Variants of an antibody Fv against a bacterial monooxygenase

The target is a bacterial antibiotic biosynthesis monooxygenase, with this sequence: MIARHWRGWTTPENADAYESLLLTHILPGIEKIEGHCGGYLLRKDEPSEVEFIVLNLFDSLDAVKRFAGPDYSVALFEPEALALLSRVETAASHYEVRRAGSSDPDGK

The starting Fv, numbered sequentially along each chain, is: VH: QITLKESGPTLVKPTQTLTLTCTFSGFPFVDGGAVISWIRQPPGKALEWLALIGSFGAISNNPSLKSRLTVTKDTSKNQVVLTMTNMDPVDTATYYCARYHGPYEDVYWGQGTLVTVSS VL: DIQMTQSPSSLSTSVGDRVTITCRASQGIENLLAWYQQKPGKAPKLLIYEASKLASGVASRFSGSGSGTDFTFTISSLQPEDVATYFCQQLELKEWTFGQGTKLEIK

Every structure and every verdict on binding here is a computed prediction, not a measurement.

The first variant, heavy-chain G54A in CDR-H2, is predicted to impair binding. The glycine lies just within reach of target E80, and with alanine the calculation finds no reliable placement for the Fv. Since only a methyl group is added, the site probably lacks room for a side chain or needs a backbone shape peculiar to glycine.

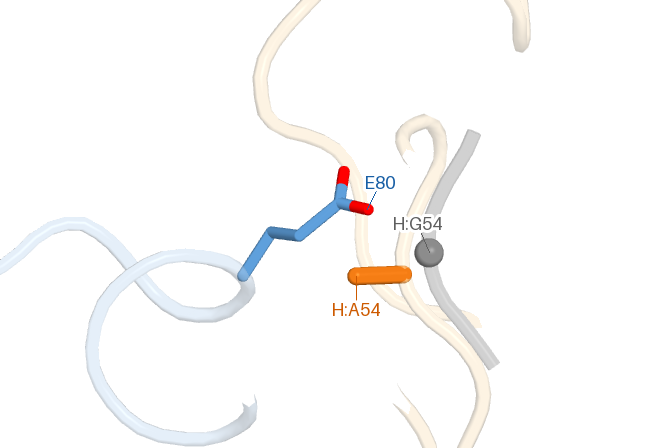
Heavy-chain G54A is overlaid on the earlier pose near target E80, with the old residue in gray, the new side chain in orange and the target in blue. Throughout, dashed lines are the polar contacts of just the one model drawn; the text goes by what most predictions agree on, which may be fewer bonds.

Heavy-chain G102A, in CDR-H3, is inferior to the starting design by the score. This glycine brushes target F77, E78 and P79, whereas the alanine variant has no well-defined binding mode. Here too, a loop may need glycine to pass close to the target.

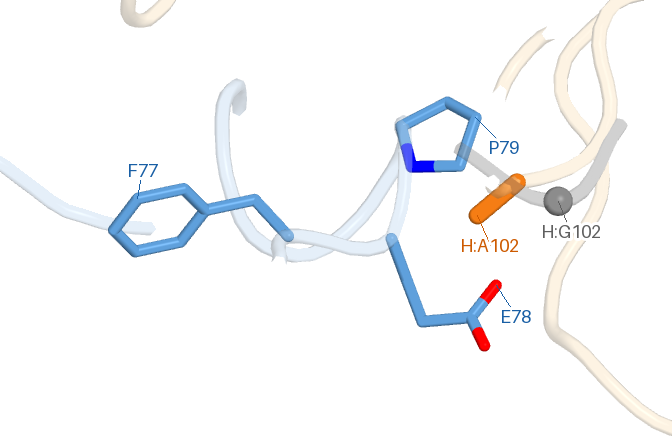
Heavy-chain G102A is shown with target F77, E78 and P79.

Heavy-chain V35A + G54E is strongly disfavored by the calculation. The CDR-H1 valine rests against target P79 and E80, and no dependable complex emerges after the change. Alanine offers less nonpolar surface, while glutamate would bring bulk and a like charge toward target E80. Either could be responsible.

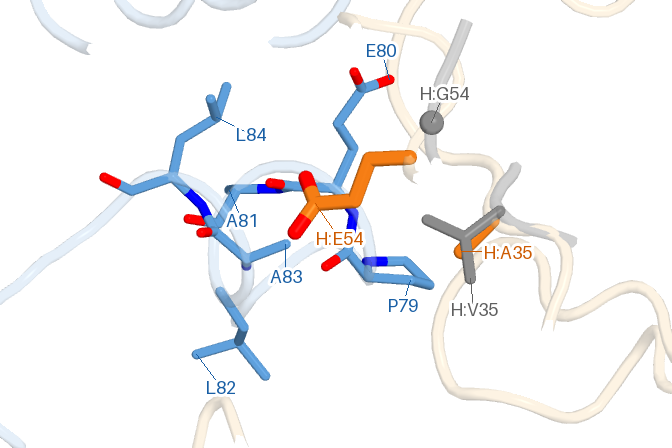
Heavy-chain V35A + G54E is overlaid on the earlier pose beside target P79 through L84.

Heavy-chain G54H + light-chain N31I is far inferior by the score. The original residues make only glancing contact, the glycine with target E80 and the CDR-L1 asparagine with target V74, and the variant cannot be placed with confidence. Crowding by histidine would fit the alanine result, although the light-chain mutation is not tested separately.

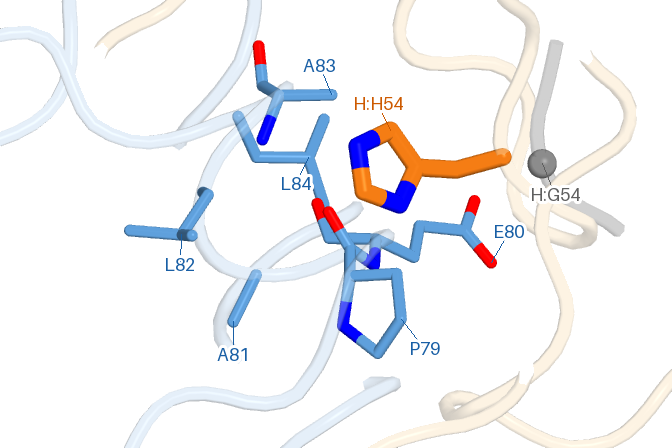
Heavy-chain G54H is superimposed on the earlier pose with target P79 through L84.

Light-chain K94S, in CDR-L3, leaves predicted binding about the same. Lysine skims target L82, L85 and S86, and serine is just as loosely associated with N14 and A83 through S86. The pose shifts: heavy-chain L52 meets target A83, and heavy-chain Y104 hydrogen-bonds to the backbone of target P79. In exchange, heavy-chain D31 loses its bond to target H25, heavy-chain F56 leaves target S20, and light-chain L93 leaves target L82. Gains and losses appear to cancel, and lysine stays.

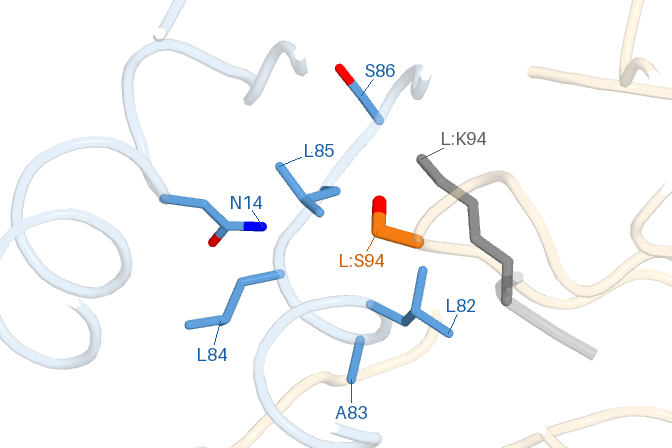
Light-chain K94S is shown with target N14 and L82 through S86.

Heavy-chain G32H + F56N is predicted to impair binding severely. The CDR-H1 glycine lies lightly against target L21, H25 and E80, while the CDR-H2 phenylalanine presses on S20, L21 and E80 and bonds to E80 through its backbone. The variant yields no trustworthy pose. Replacing an aromatic ring with a small amide plausibly sacrifices packing, but the histidine may also intrude. The starting design remains the best design so far.

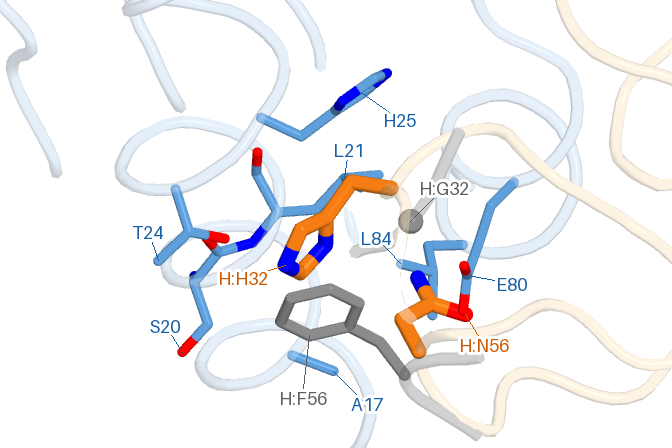
Heavy-chain G32H + F56N is overlaid on the earlier pose among target A17, S20, L21, T24, H25, E80 and L84.

Heavy-chain P103F, in CDR-H3, is predicted to improve binding. Proline only grazes target F77, but phenylalanine lies across L76, F77 and E78. Its broad ring probably covers a stretch of target loop that proline cannot reach. Elsewhere, the backbone of heavy-chain G32 gains a hydrogen bond to target H25, and light-chain L93 loses its packing against target L82. The mutation is carried forward.

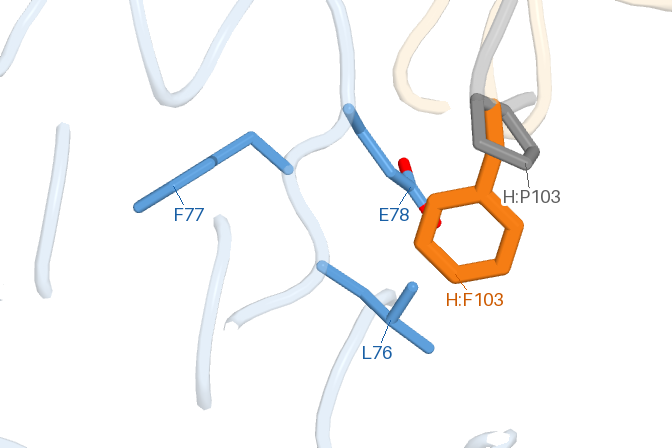
Heavy-chain P103F is shown with target L76, F77 and E78.

At the neighboring position, heavy-chain Y104L is favored by the calculation and is also kept. Tyrosine contacts target E78, P79 and L82, and leucine retains the nonpolar P79 and L82, which suit an aliphatic side chain. Heavy-chain L52 now meets target A83 as light-chain K94 withdraws from it, and light-chain L93 and W96 settle against target L85 and P79, respectively. The benefit may lie in this wider adjustment.

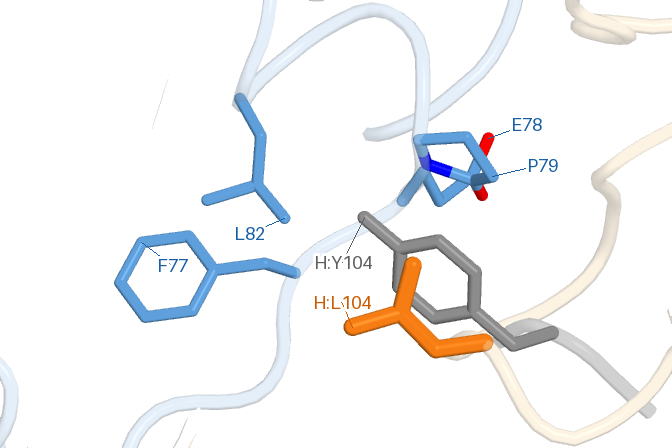
Heavy-chain Y104L appears beside target F77, E78, P79 and L82.

Heavy-chain G32S, in CDR-H1, is superior by the score. In this comparison glycine has only marginal contact with target H25, whereas serine hydrogen-bonds to it through the backbone. Heavy-chain D31 and F56 both gain packing against target T24, and heavy-chain G33 forms a backbone-to-backbone hydrogen bond with target E80. Serine is less flexible than glycine and may steady the loop in a useful shape. This variant becomes the best design so far.

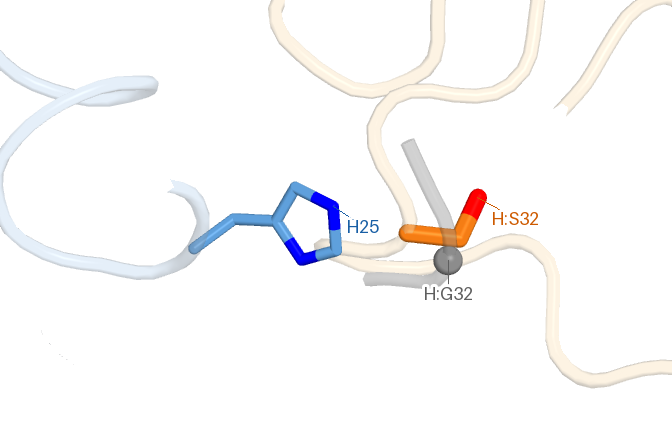
Heavy-chain G32S is shown with target H25.

Heavy-chain G33P + F103R is strongly disfavored by the calculation. Proline contacts target E78, but the backbone bond to E80 disappears, perhaps because proline has no amide hydrogen and restricts the loop. Arginine only skims target L76 and F77, where the aromatic ring sat firmly. The contacts with target T24 and the bond from heavy-chain S32 to target H25 also go. Both sites change, so the damage cannot be apportioned.

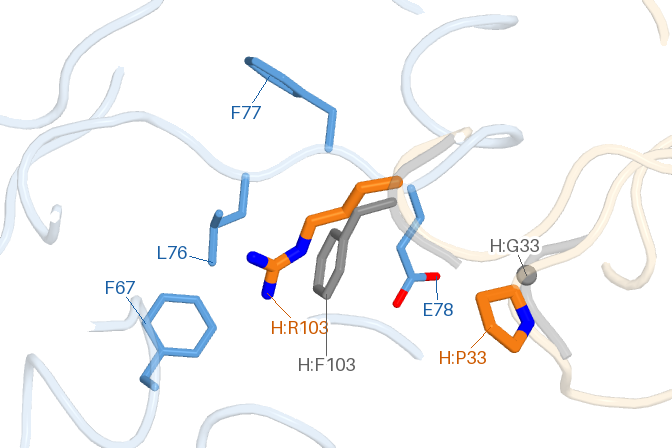
Heavy-chain G33P + F103R is shown with target F67, L76, F77 and E78, with the old binder overlaid on the new pose.

Heavy-chain L104F is about level with the best design so far by the score. Phenylalanine keeps leucine's contacts with target P79 and L82 and extends to F77 and E78, but heavy-chain S55 loses a hydrogen bond to target E80. The broader packing may merely offset that loss, and leucine is retained.

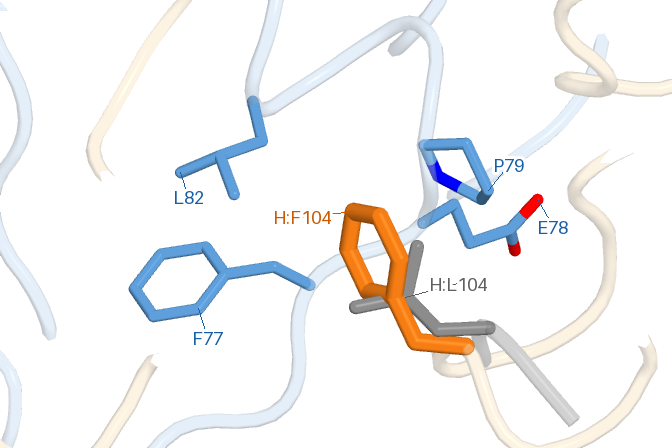
Heavy-chain L104F appears with target F77, E78, P79 and L82.

Heavy-chain H101G + L104F is predicted to improve binding, and both mutations are carried forward. Glycine, like the histidine it replaces, scarcely reaches target P79, and phenylalanine covers P79 and L82 as leucine does. Light-chain E30 gains a hydrogen bond to target T90, while heavy-chain S55 loses one to target E80 and light-chain L93 loses packing against target L85 and S86. These contacts do not explain the gain. Because the phenylalanine alone is neutral, the glycine seems to matter, possibly by letting CDR-H3 relax around the ring.

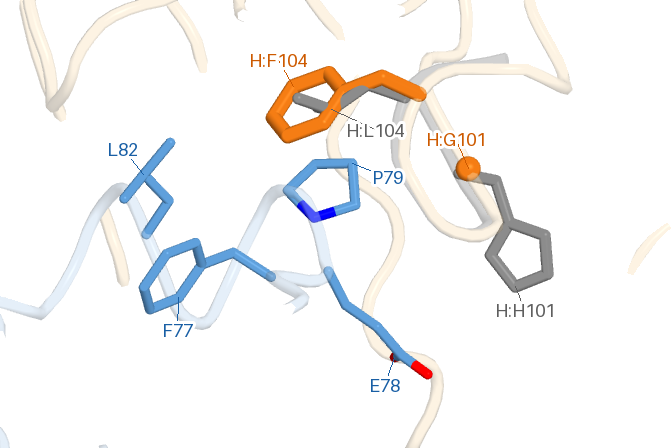
Heavy-chain H101G + L104F is shown with target F77, E78, P79 and L82.

By the score, heavy-chain F56R is far inferior. The phenylalanine spans target S20, L21, T24, H25 and E80, with its backbone bonded to E80, and arginine leaves the complex without a credible pose. This single mutation isolates the position's importance. A flexible, charged side chain is apparently no substitute for a flat hydrophobic ring against the target helix, which agrees with the earlier variant containing asparagine here.

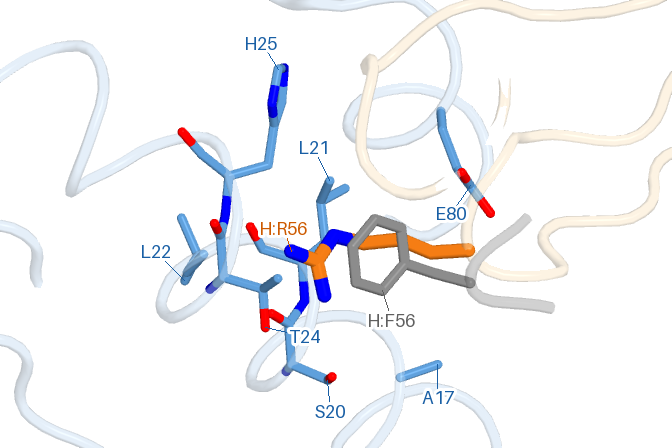
Heavy-chain F56R is overlaid on the earlier pose with target A17, S20, L21, L22, T24, H25 and E80.

Heavy-chain G54Y is predicted to impair binding greatly. Glycine's slight contact with target E80 gives way to a complex that cannot be modelled reliably. Every variant with a side chain here, whether small, acidic or aromatic, shares that result. The likely reason is that glycine lets the following CDR-H2 residues wrap their backbone around target E80.

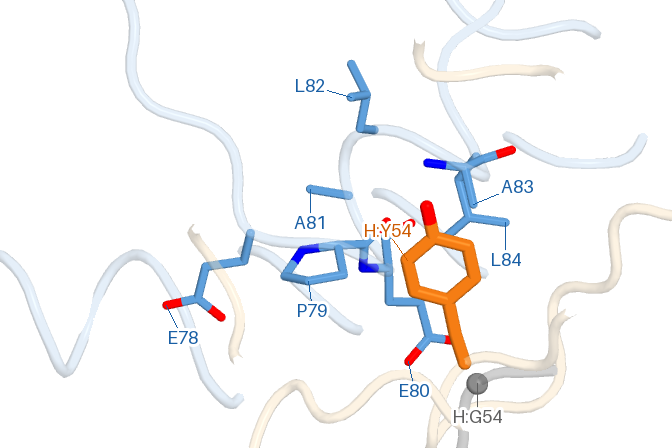
Heavy-chain G54Y is superimposed on the earlier pose beside target E78 through L84.

Light-chain E30T + E92G is favored by the calculation and becomes the best design so far. In CDR-L1, threonine gives up glutamate's hydrogen bond and packing with target T90, keeping only a faint contact. In CDR-L3, a glutamate with no steady partner becomes a glycine that just reaches target L82. Meanwhile, light-chain L32 closes against target L82, and light-chain L93 against target L85 and V88. Removing the charged side chains may let these nonpolar surfaces meet, although neither mutation can be credited alone.

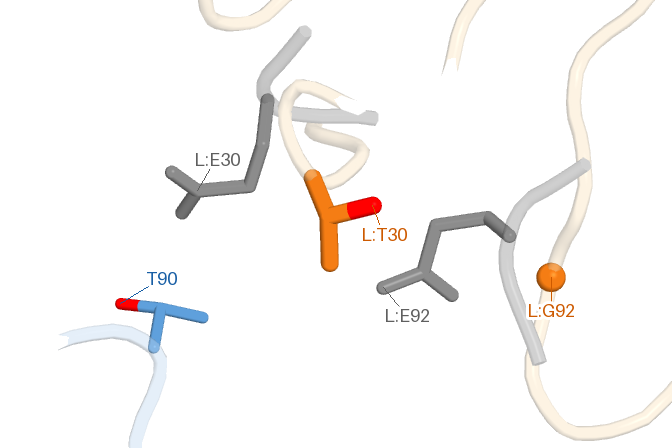
Light-chain E30T + E92G is shown with target T90.

Heavy-chain G33R + F104N is inferior by the score. Arginine contacts target H25 and forms a salt bridge with E78, but glycine's backbone bond to E80 is lost. Asparagine makes no lasting contact where phenylalanine covered target F77, E78, P79 and L82. Heavy-chain L52, S55 and F103 gain interactions with target A83, E80 and E78, respectively, while the packing against target T24 and the bond from heavy-chain S32 to target H25 vanish. The new salt bridge and other gains seem insufficient to repay the losses.

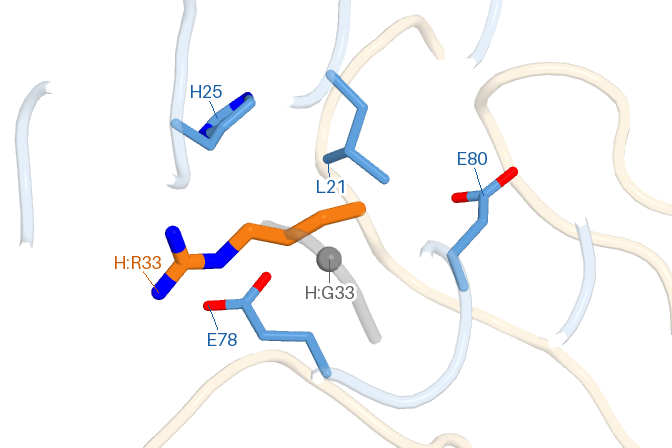
Heavy-chain G33R appears with target L21, H25, E78 and E80.

Heavy-chain G57K, in CDR-H2, makes little difference to predicted binding and is not adopted. Both residues hydrogen-bond to target E80 through the backbone. The lysine side chain presumably points clear of the interface, so this glycine is more tolerant than heavy-chain G54.

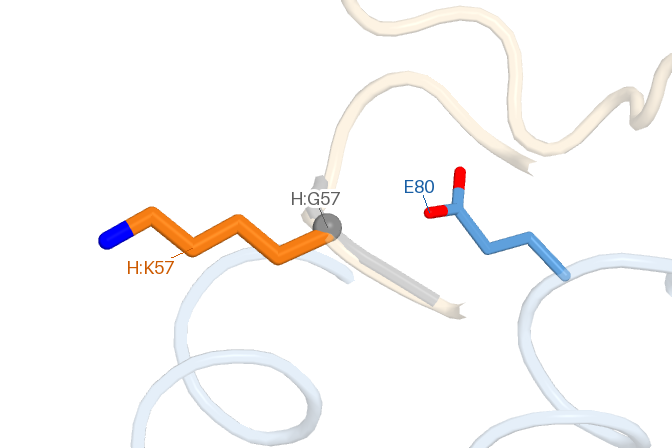
Heavy-chain G57K is shown with target E80.

The best design overall carries heavy-chain G32S + H101G + P103F + Y104F and light-chain E30T + E92G. It is far superior to the start by the score, and its interface is predicted with confidence. Its sequence is: VH: QITLKESGPTLVKPTQTLTLTCTFSGFPFVDSGAVISWIRQPPGKALEWLALIGSFGAISNNPSLKSRLTVTKDTSKNQVVLTMTNMDPVDTATYYCARYGGFFEDVYWGQGTLVTVSS VL: DIQMTQSPSSLSTSVGDRVTITCRASQGITNLLAWYQQKPGKAPKLLIYEASKLASGVASRFSGSGSGTDFTFTISSLQPEDVATYFCQQLGLKEWTFGQGTKLEIK

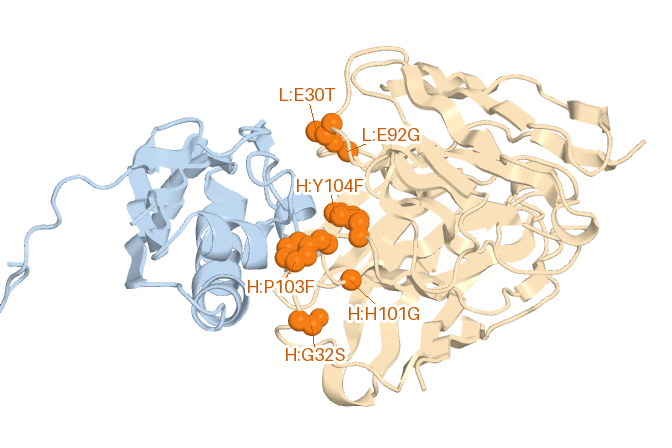
The whole final complex is shown with the target in pale blue, the binder in pale orange and the side chains that differ from the start as orange spheres.

Against this target, the predictions favor a binder that holds target E80 with backbone hydrogen bonds, from heavy-chain G33 and S55 through A58, and holds target H25 in the same way from heavy-chain D31 and S32. Around these bonds they favor nonpolar packing. Heavy-chain F56 supplies a ring against the helix bearing target S20, L21 and T24, heavy-chain F103 covers target L76 through E78, and heavy-chain V35 and Y100 meet target P79. Heavy-chain position 104 does best with leucine or phenylalanine against target P79 and L82. Light-chain L32 and L93 together cover target L82, L85 and V88, with small, uncharged residues favored as a pair at light-chain positions 30 and 92.

The calculation also favors glycine at heavy-chain positions 54 and 102, at 101 alongside F104, and probably at 33, where replacements appear only in paired mutations. It argues against adding side chains at these sites, however slight the glycine's contacts look, and against exchanging the heavy-chain rings at 56, 103 and 104 for charged or small polar groups, with the clearest evidence at 56.